Target, a hydroxymyristoyl-ACP dehydratase from Aquimarina: MTTLSILKELPYQKPFLFVDRIIHVNEQQITGTYTFLEDEYFYKGHQKKEPVTPGFILIECMSQIGLVSLGIYLFRNELRDEPLGVAITDTNIHFYTSVLPGEKVTVISDKEYFKFNILKCKMVMYDSKQNLIAKGTITAKLTP

Starting nanobody: EVQLVESGGGLVQAGGSLRLSCVASGITSNRPYMAWYRQPPGNERDWVATISDDGTKYADSVKGRFTVSRDNAKNTLYLQMNSLEPEDTATYYCWDVINEIWGQGTLVTVSS

Backbone model:
């Protein structure tokens, strides 16, 4: 399965798609990127003083790149009638640096646990200046 | 621009050891996430090891035999390879994950 095939299999679309590229993937790890657009819908309301990317949107970006995209790869040899089902069951994410409109983020995710269709990943997000944005874990139940 | 240059490859007998180096040049800064990959002849690049601020991780095929380390003062990433096997024959690349920069590679050939 190619990295481009993973993008095609994602169960998301604009304006709730936060994956531009999958750079590398294997059984243990995935790396991908997204550049937040200047005109993303949530900047209109977050925040009154000035636009900044909501922390929950950062979590969603981390999940789409680091967990869901890896899940698609891990299930690559199975027949599918529908897009991969995803139900997040747990998140534990710490935030360090803000992300502004126009900024590129890189998500690196390591598989911690994958059994019984439950995927747990340890993730880190960096900006283009190599500042740590966020890190922690996300766990989801996947339905192939 | 940042460039990565690997060195230390060569021909070695099975059971032998090599130490690979990867020197970063250009704009030098703390690089919190670096990795080693290898490409066996006629195959895709395979992940070997990662070093980050949180520690190191290794592919199962090299665990216990290979050690990744770094010297931030020299902007250098190292891969110590012990107990080499013919299956370790590959071109070895270092990778600056965040900047998406690959080195040009160094060839390691392990003979039986």

The site lay mostly on the target's strands. Its I108, V124 and Y126 offered a hydrophobic surface, alongside polar Q28, Q29 and Q130, acidic D110, and basic R21, K104, K122 and K135. Numbering runs sequentially along each chain, not by an antibody scheme. All structures were computed, and every change in binding was predicted rather than measured.

## Variant 1: position 29

Changing S to T at position 29, in CDR1, left predicted affinity about level. Both side chains only grazed the target's Q130, so the extra methyl group apparently had little to do. The starting design remained the baseline, the best design so far.

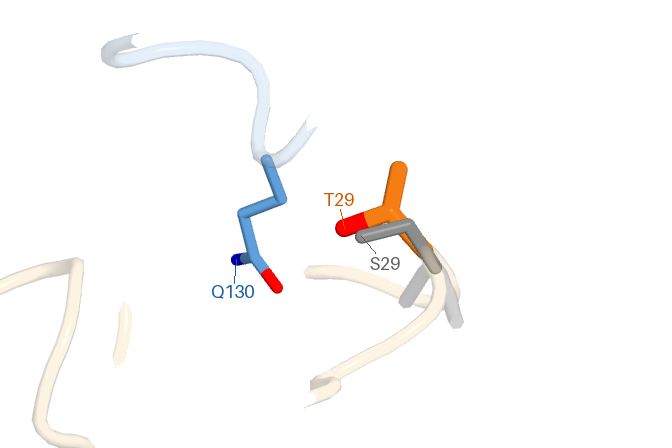
S to T at position 29 near target Q130, with the old side chain gray, the new one orange and the target blue. Here and below, any dashes link polar atoms that lie close in one sampled model; the description keeps to bonds found in a majority of the models.

## Variant 2: position 100

Computed binding went down with E to Y at position 100, in CDR3. The glutamate had formed salt bridges with target R21 and K104 and rested against I23. The tyrosine could not be placed reliably, so the lost charge pairing was only a likely explanation.

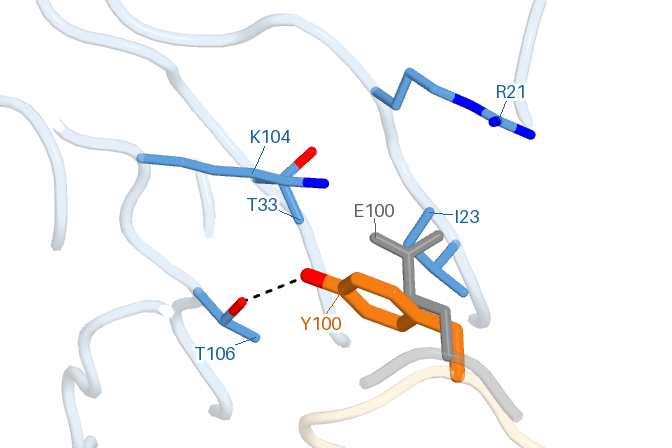
E to Y at position 100, with target R21, I23 and K104.

## Variant 3: position 33

With Y to V at position 33, in CDR1, predicted affinity rose. Tyrosine had lain against target I108 and V124, whereas valine met Y126 and made a backbone hydrogen bond to Q130. Binder D96 also bonded to that glutamine, and binder I98 reached target T106 and S128. The smaller residue may have let both loops settle closer. V33 joined the baseline.

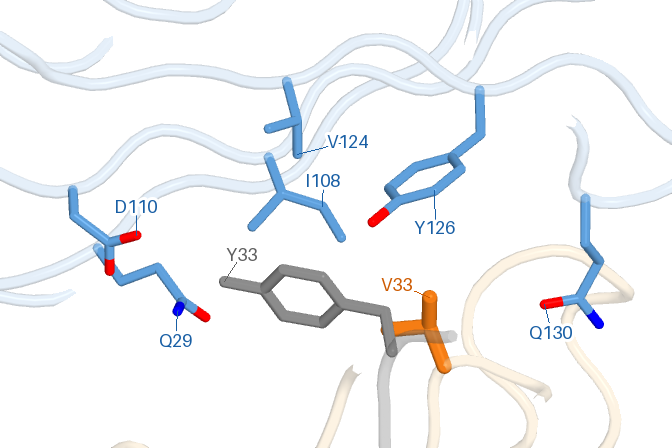
Y to V at position 33, with target I108, V124, Y126 and Q130.

## Variant 4: position 57

The CDR2 edit K to T at position 57 sent computed binding up. Lysine had leaned on target D110 without a salt bridge, while threonine only brushed Q29 and D110. Binder Y58, through its backbone, and D60 gained hydrogen bonds to target Q28, suggesting that a shorter side chain helped its neighbours approach. The edit was kept.

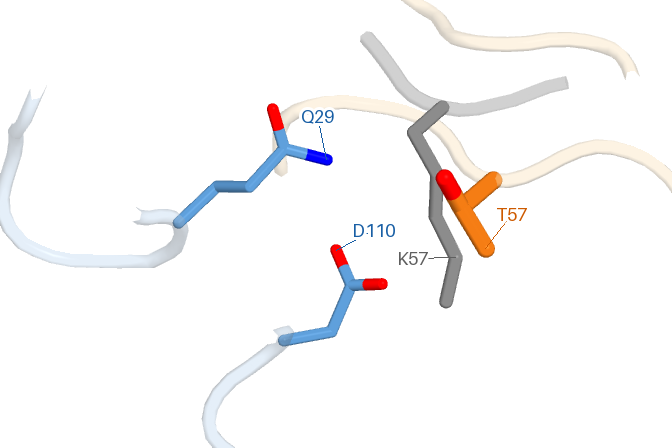
K to T at position 57, with target Q29 and D110.

## Variant 5: position 57

Predicted affinity fell after T to E at position 57. Reaching further than threonine, glutamate formed a salt bridge with target K122 but also pressed its negative charge against D110. That repulsion probably outweighed the new pairing.

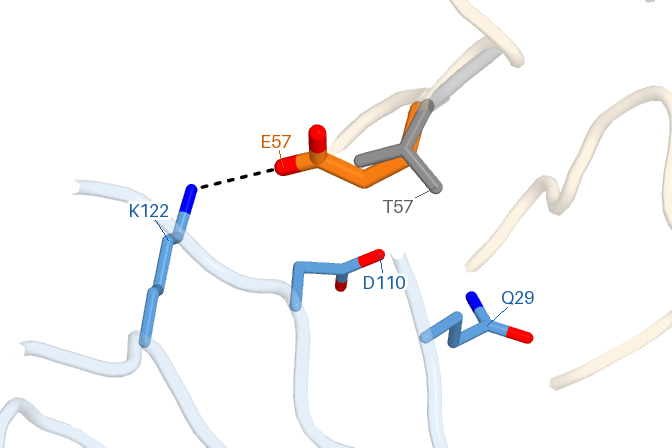
T to E at position 57, with target D110 and K122.

## Variant 6: positions 32 and 57

Together, P to Y at position 32, in CDR1, and T to H at position 57 drove computed binding down sharply. Both old residues had touched the target only lightly. Y32 made a backbone hydrogen bond to target Q130 and H57 met target D110, but binder V33 and Y58 lost their backbone bonds to target Q130 and Q28, respectively. Added bulk may have displaced the loops, though neither edit could be blamed alone.

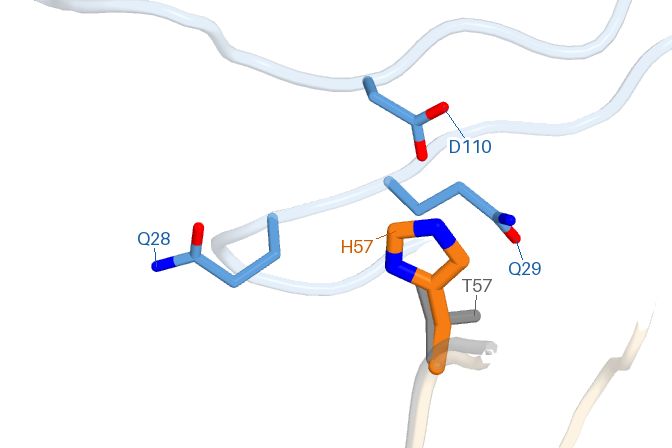
T to H at position 57, with target Q28, Q29 and D110 and the old binder overlaid on the new pose.

## Variant 7: position 97

After V to K at position 97, in CDR3, predicted affinity fell. Lysine retained valine's contact with target I108 and added hydrogen bonds to Q29 and T31. Drawing a charge out of water toward a hydrophobic surface is costly, and those bonds may not have repaid it.

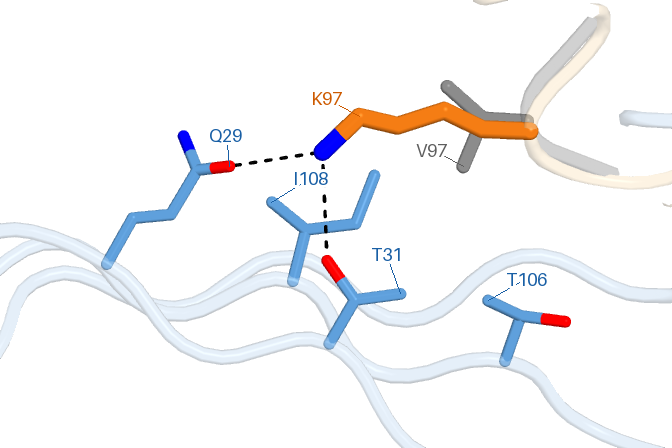
V to K at position 97, with target Q29, T31 and I108.

## Variant 8: positions 32 and 100

This variant paired P to L at position 32 with E to Q at position 100, and computed binding went down. Leucine engaged target Q130 more closely than proline, although binder D96 lost its bond there. Glutamine still lay against target I23 but replaced the salt bridges with a hydrogen bond to R21. Lost charge was a plausible cause, as in variant 2, but the edits were not separated.

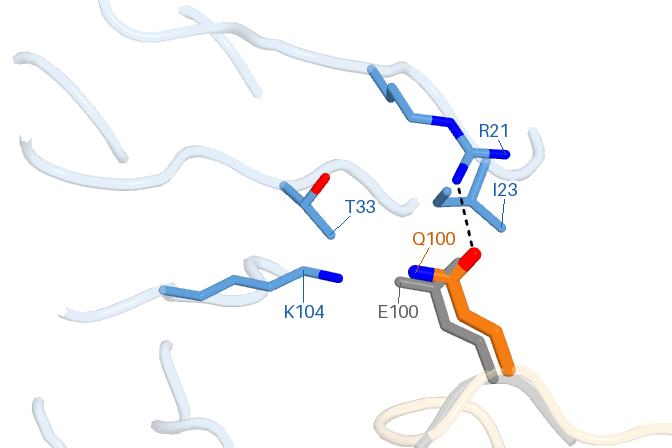
E to Q at position 100, with target R21, I23 and K104.

## Variant 9: position 54

Predicted affinity rose with D to S at position 54, in CDR2. Aspartate's salt bridges to target K122 and K135 gave way to packing and a backbone hydrogen bond with K122. Elsewhere, binder R31 and P32 settled against target Q130, while some hydrogen bonds disappeared. The salt bridges had perhaps returned less than it cost to strip water from the charges. S54 entered the baseline.

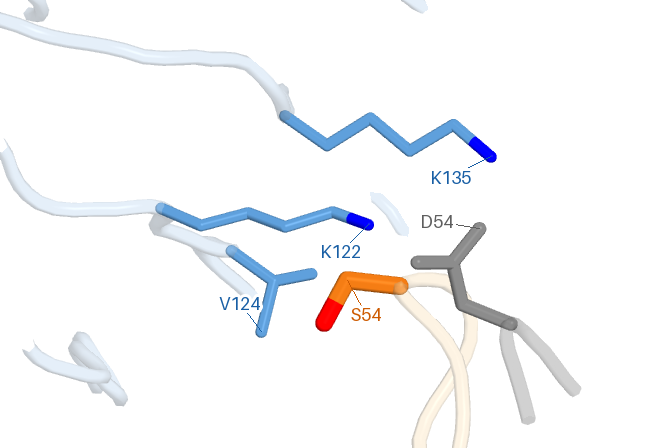
D to S at position 54, with target K122, V124 and K135.

## Variant 10: position 57

Changing T to L at position 57 brought a steep fall in predicted affinity. In the current baseline, threonine hydrogen-bonded to target D110 and packed against it. Leucine preserved only the packing, presumably leaving the carboxylate beside a larger, greasy group with no donor to offer.

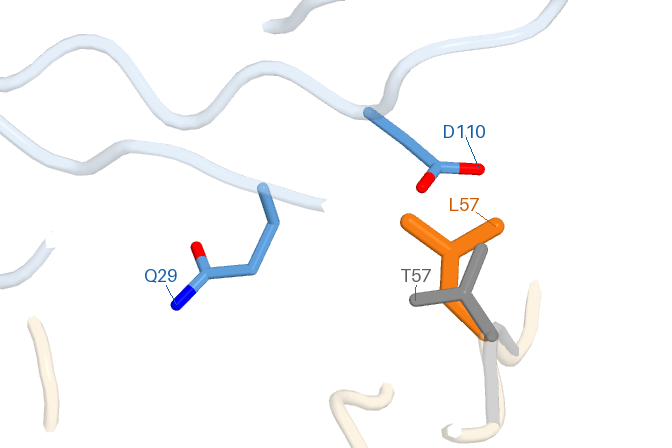
T to L at position 57, with target Q29 and D110.

## Variant 11: positions 31 and 32

With R to I at position 31 and P to N at position 32, both in CDR1, computed binding went up. Arginine had rested on target Q130, and proline on Y126 and Q130. Isoleucine found no lasting contact and asparagine only skimmed that pair. Binder S52 gained packing with target Y126, while binder V33 lost contact with target I108. The contacts did not clearly explain the gain, and both edits were carried forward.

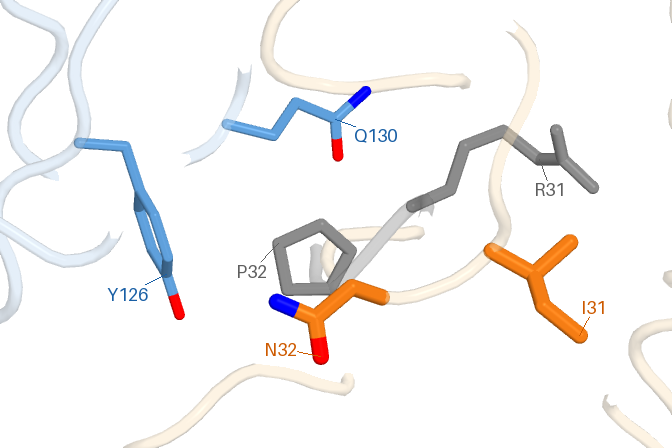
R to I at position 31 and P to N at position 32, with target Y126 and Q130.

## Variant 12: position 54

Computed binding held roughly steady after S to N at position 54. Asparagine kept the backbone bond to target K122, added hydrogen bonds to D110 and the K122 backbone, and lay against K122, M123 and V124. These extra contacts brought no evident benefit, so serine stayed.

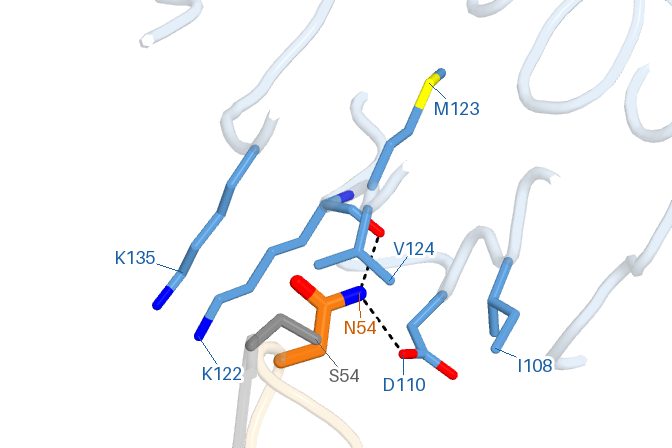
S to N at position 54, with target D110, K122, M123 and V124.

## Variant 13: position 50

The edit T to S at position 50, in CDR2, made predicted affinity fall. Both residues hydrogen-bonded to target Q29, leaving the loss unexplained by contacts. Threonine's methyl group may have helped orient the hydroxyl.

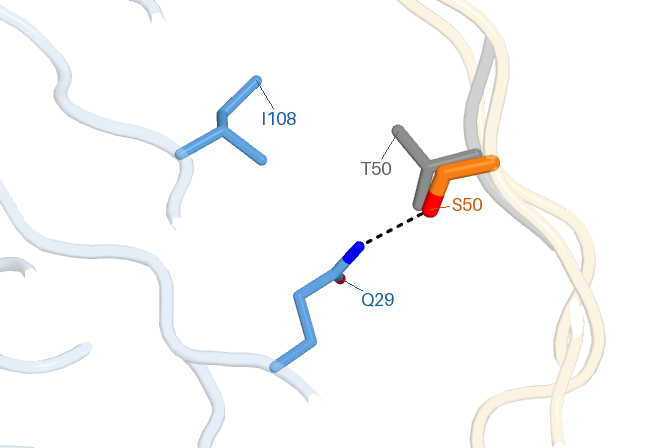
T to S at position 50, with target Q29 and I108.

## Variant 14: positions 58 and 98

When Y to G at position 58, in CDR2, accompanied I to L at position 98, in CDR3, computed binding went down. Glycine preserved the backbone bond to target Q28. Leucine kept isoleucine's contacts with target T106, Y126 and Q130 but missed S128. A looser backbone, a poorer side-chain fit or both could have been responsible.

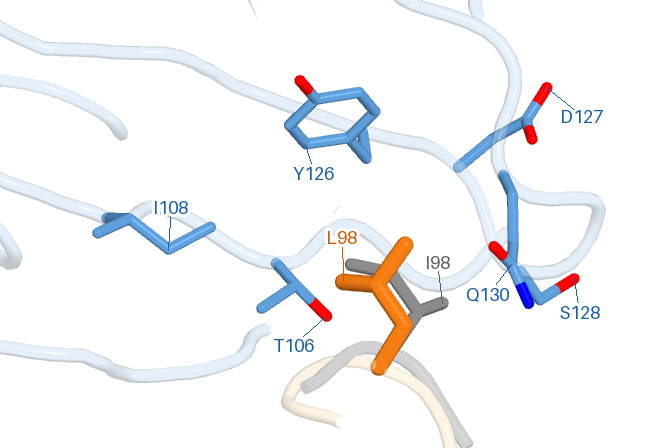
I to L at position 98, with target T106, Y126, S128 and Q130.

## Variant 15: position 97

With V to M at position 97, predicted affinity fell. Methionine touched target I108, as valine had, and extended to T31. Since lysine had also fared worse here, side-chain length or the loss of valine's branching seemed a better explanation than charge alone.

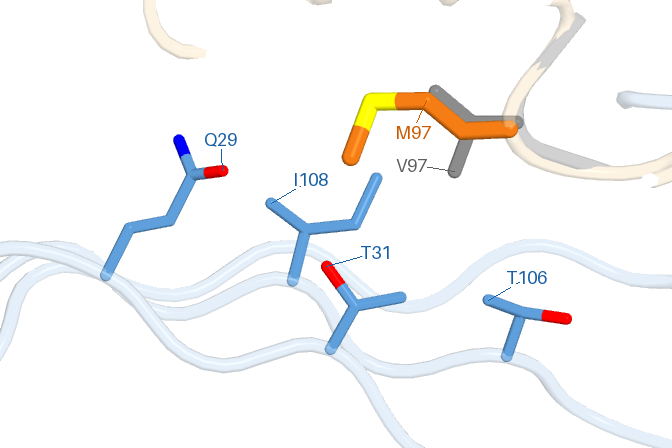
V to M at position 97, with target T31 and I108.

## Variant 16: position 54

Changing S to D at position 54 restored the original residue, and computed binding went down substantially. Salt bridges to target K122 and K135 returned, along with packing against V124, but serine's backbone bond to K122 vanished. Neighbouring binder D53 also lost its contact with target L132 and its backbone bond to K135. A second adjacent acid may have unsettled the loop, consistent with variant 9 and with the tolerance for neutral asparagine.

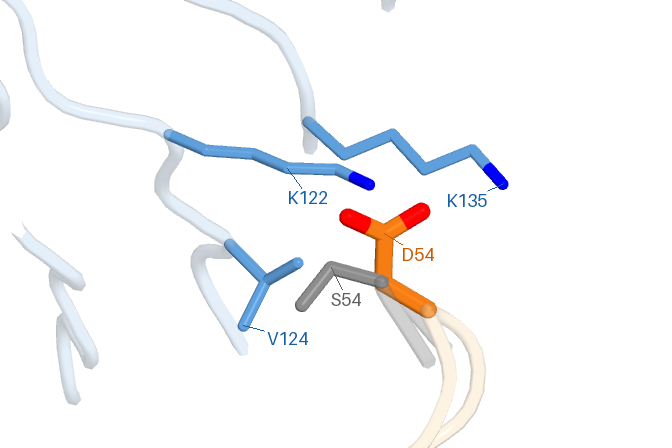
S to D at position 54, with target K122, V124 and K135.

## The resulting design

The best design overall was variant 11: EVQLVESGGGLVQAGGSLRLSCVASGITSNINVMAWYRQPPGNERDWVATISDSGTTYADSVKGRFTVSRDNAKNTLYLQMNSLEPEDTATYYCWDVINEIWGQGTLVTVSS

It carried I31, N32, V33, S54 and T57, and its predicted affinity stood far above that of the start. Its interface was modelled with confidence.

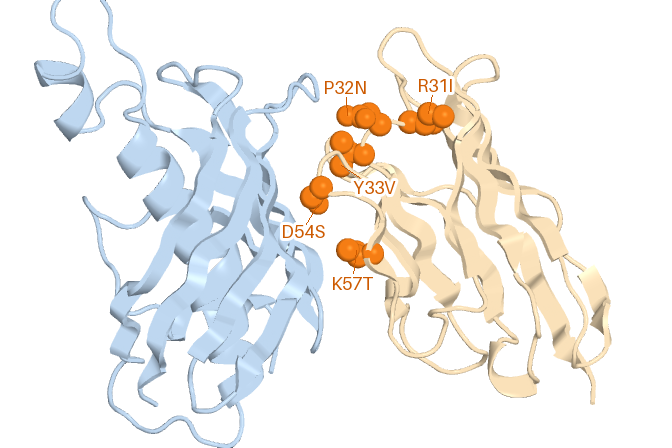
The final complex, with the target pale blue, the binder pale orange and side chains that differ from the start as orange spheres.

## What the predictions favored

Against the target's hydrophobic surface, the predictions favored compact, branched binder residues: V33 on target Y126, V97 on target I108, and I98 across target T106, Y126, S128 and Q130. Charge appeared useful at binder position 100, where glutamate paired with target R21 and K104.

In CDR2, they favored neutral polar side chains: T50 facing target Q29, serine or asparagine at position 54 beside target K122, and T57 bonding to target D110. Binder D53 held target Y126, L132 and K135, while framework Y37 and W47 covered target H24, Q28 and Q29, though these binder positions were never varied.

The choices to avoid, by these predictions, were tyrosine at binder position 33, aspartate at 54, longer side chains at 57 or 97, and removal of the acid at 100. Extra contacts, even salt bridges, did not by themselves raise computed binding.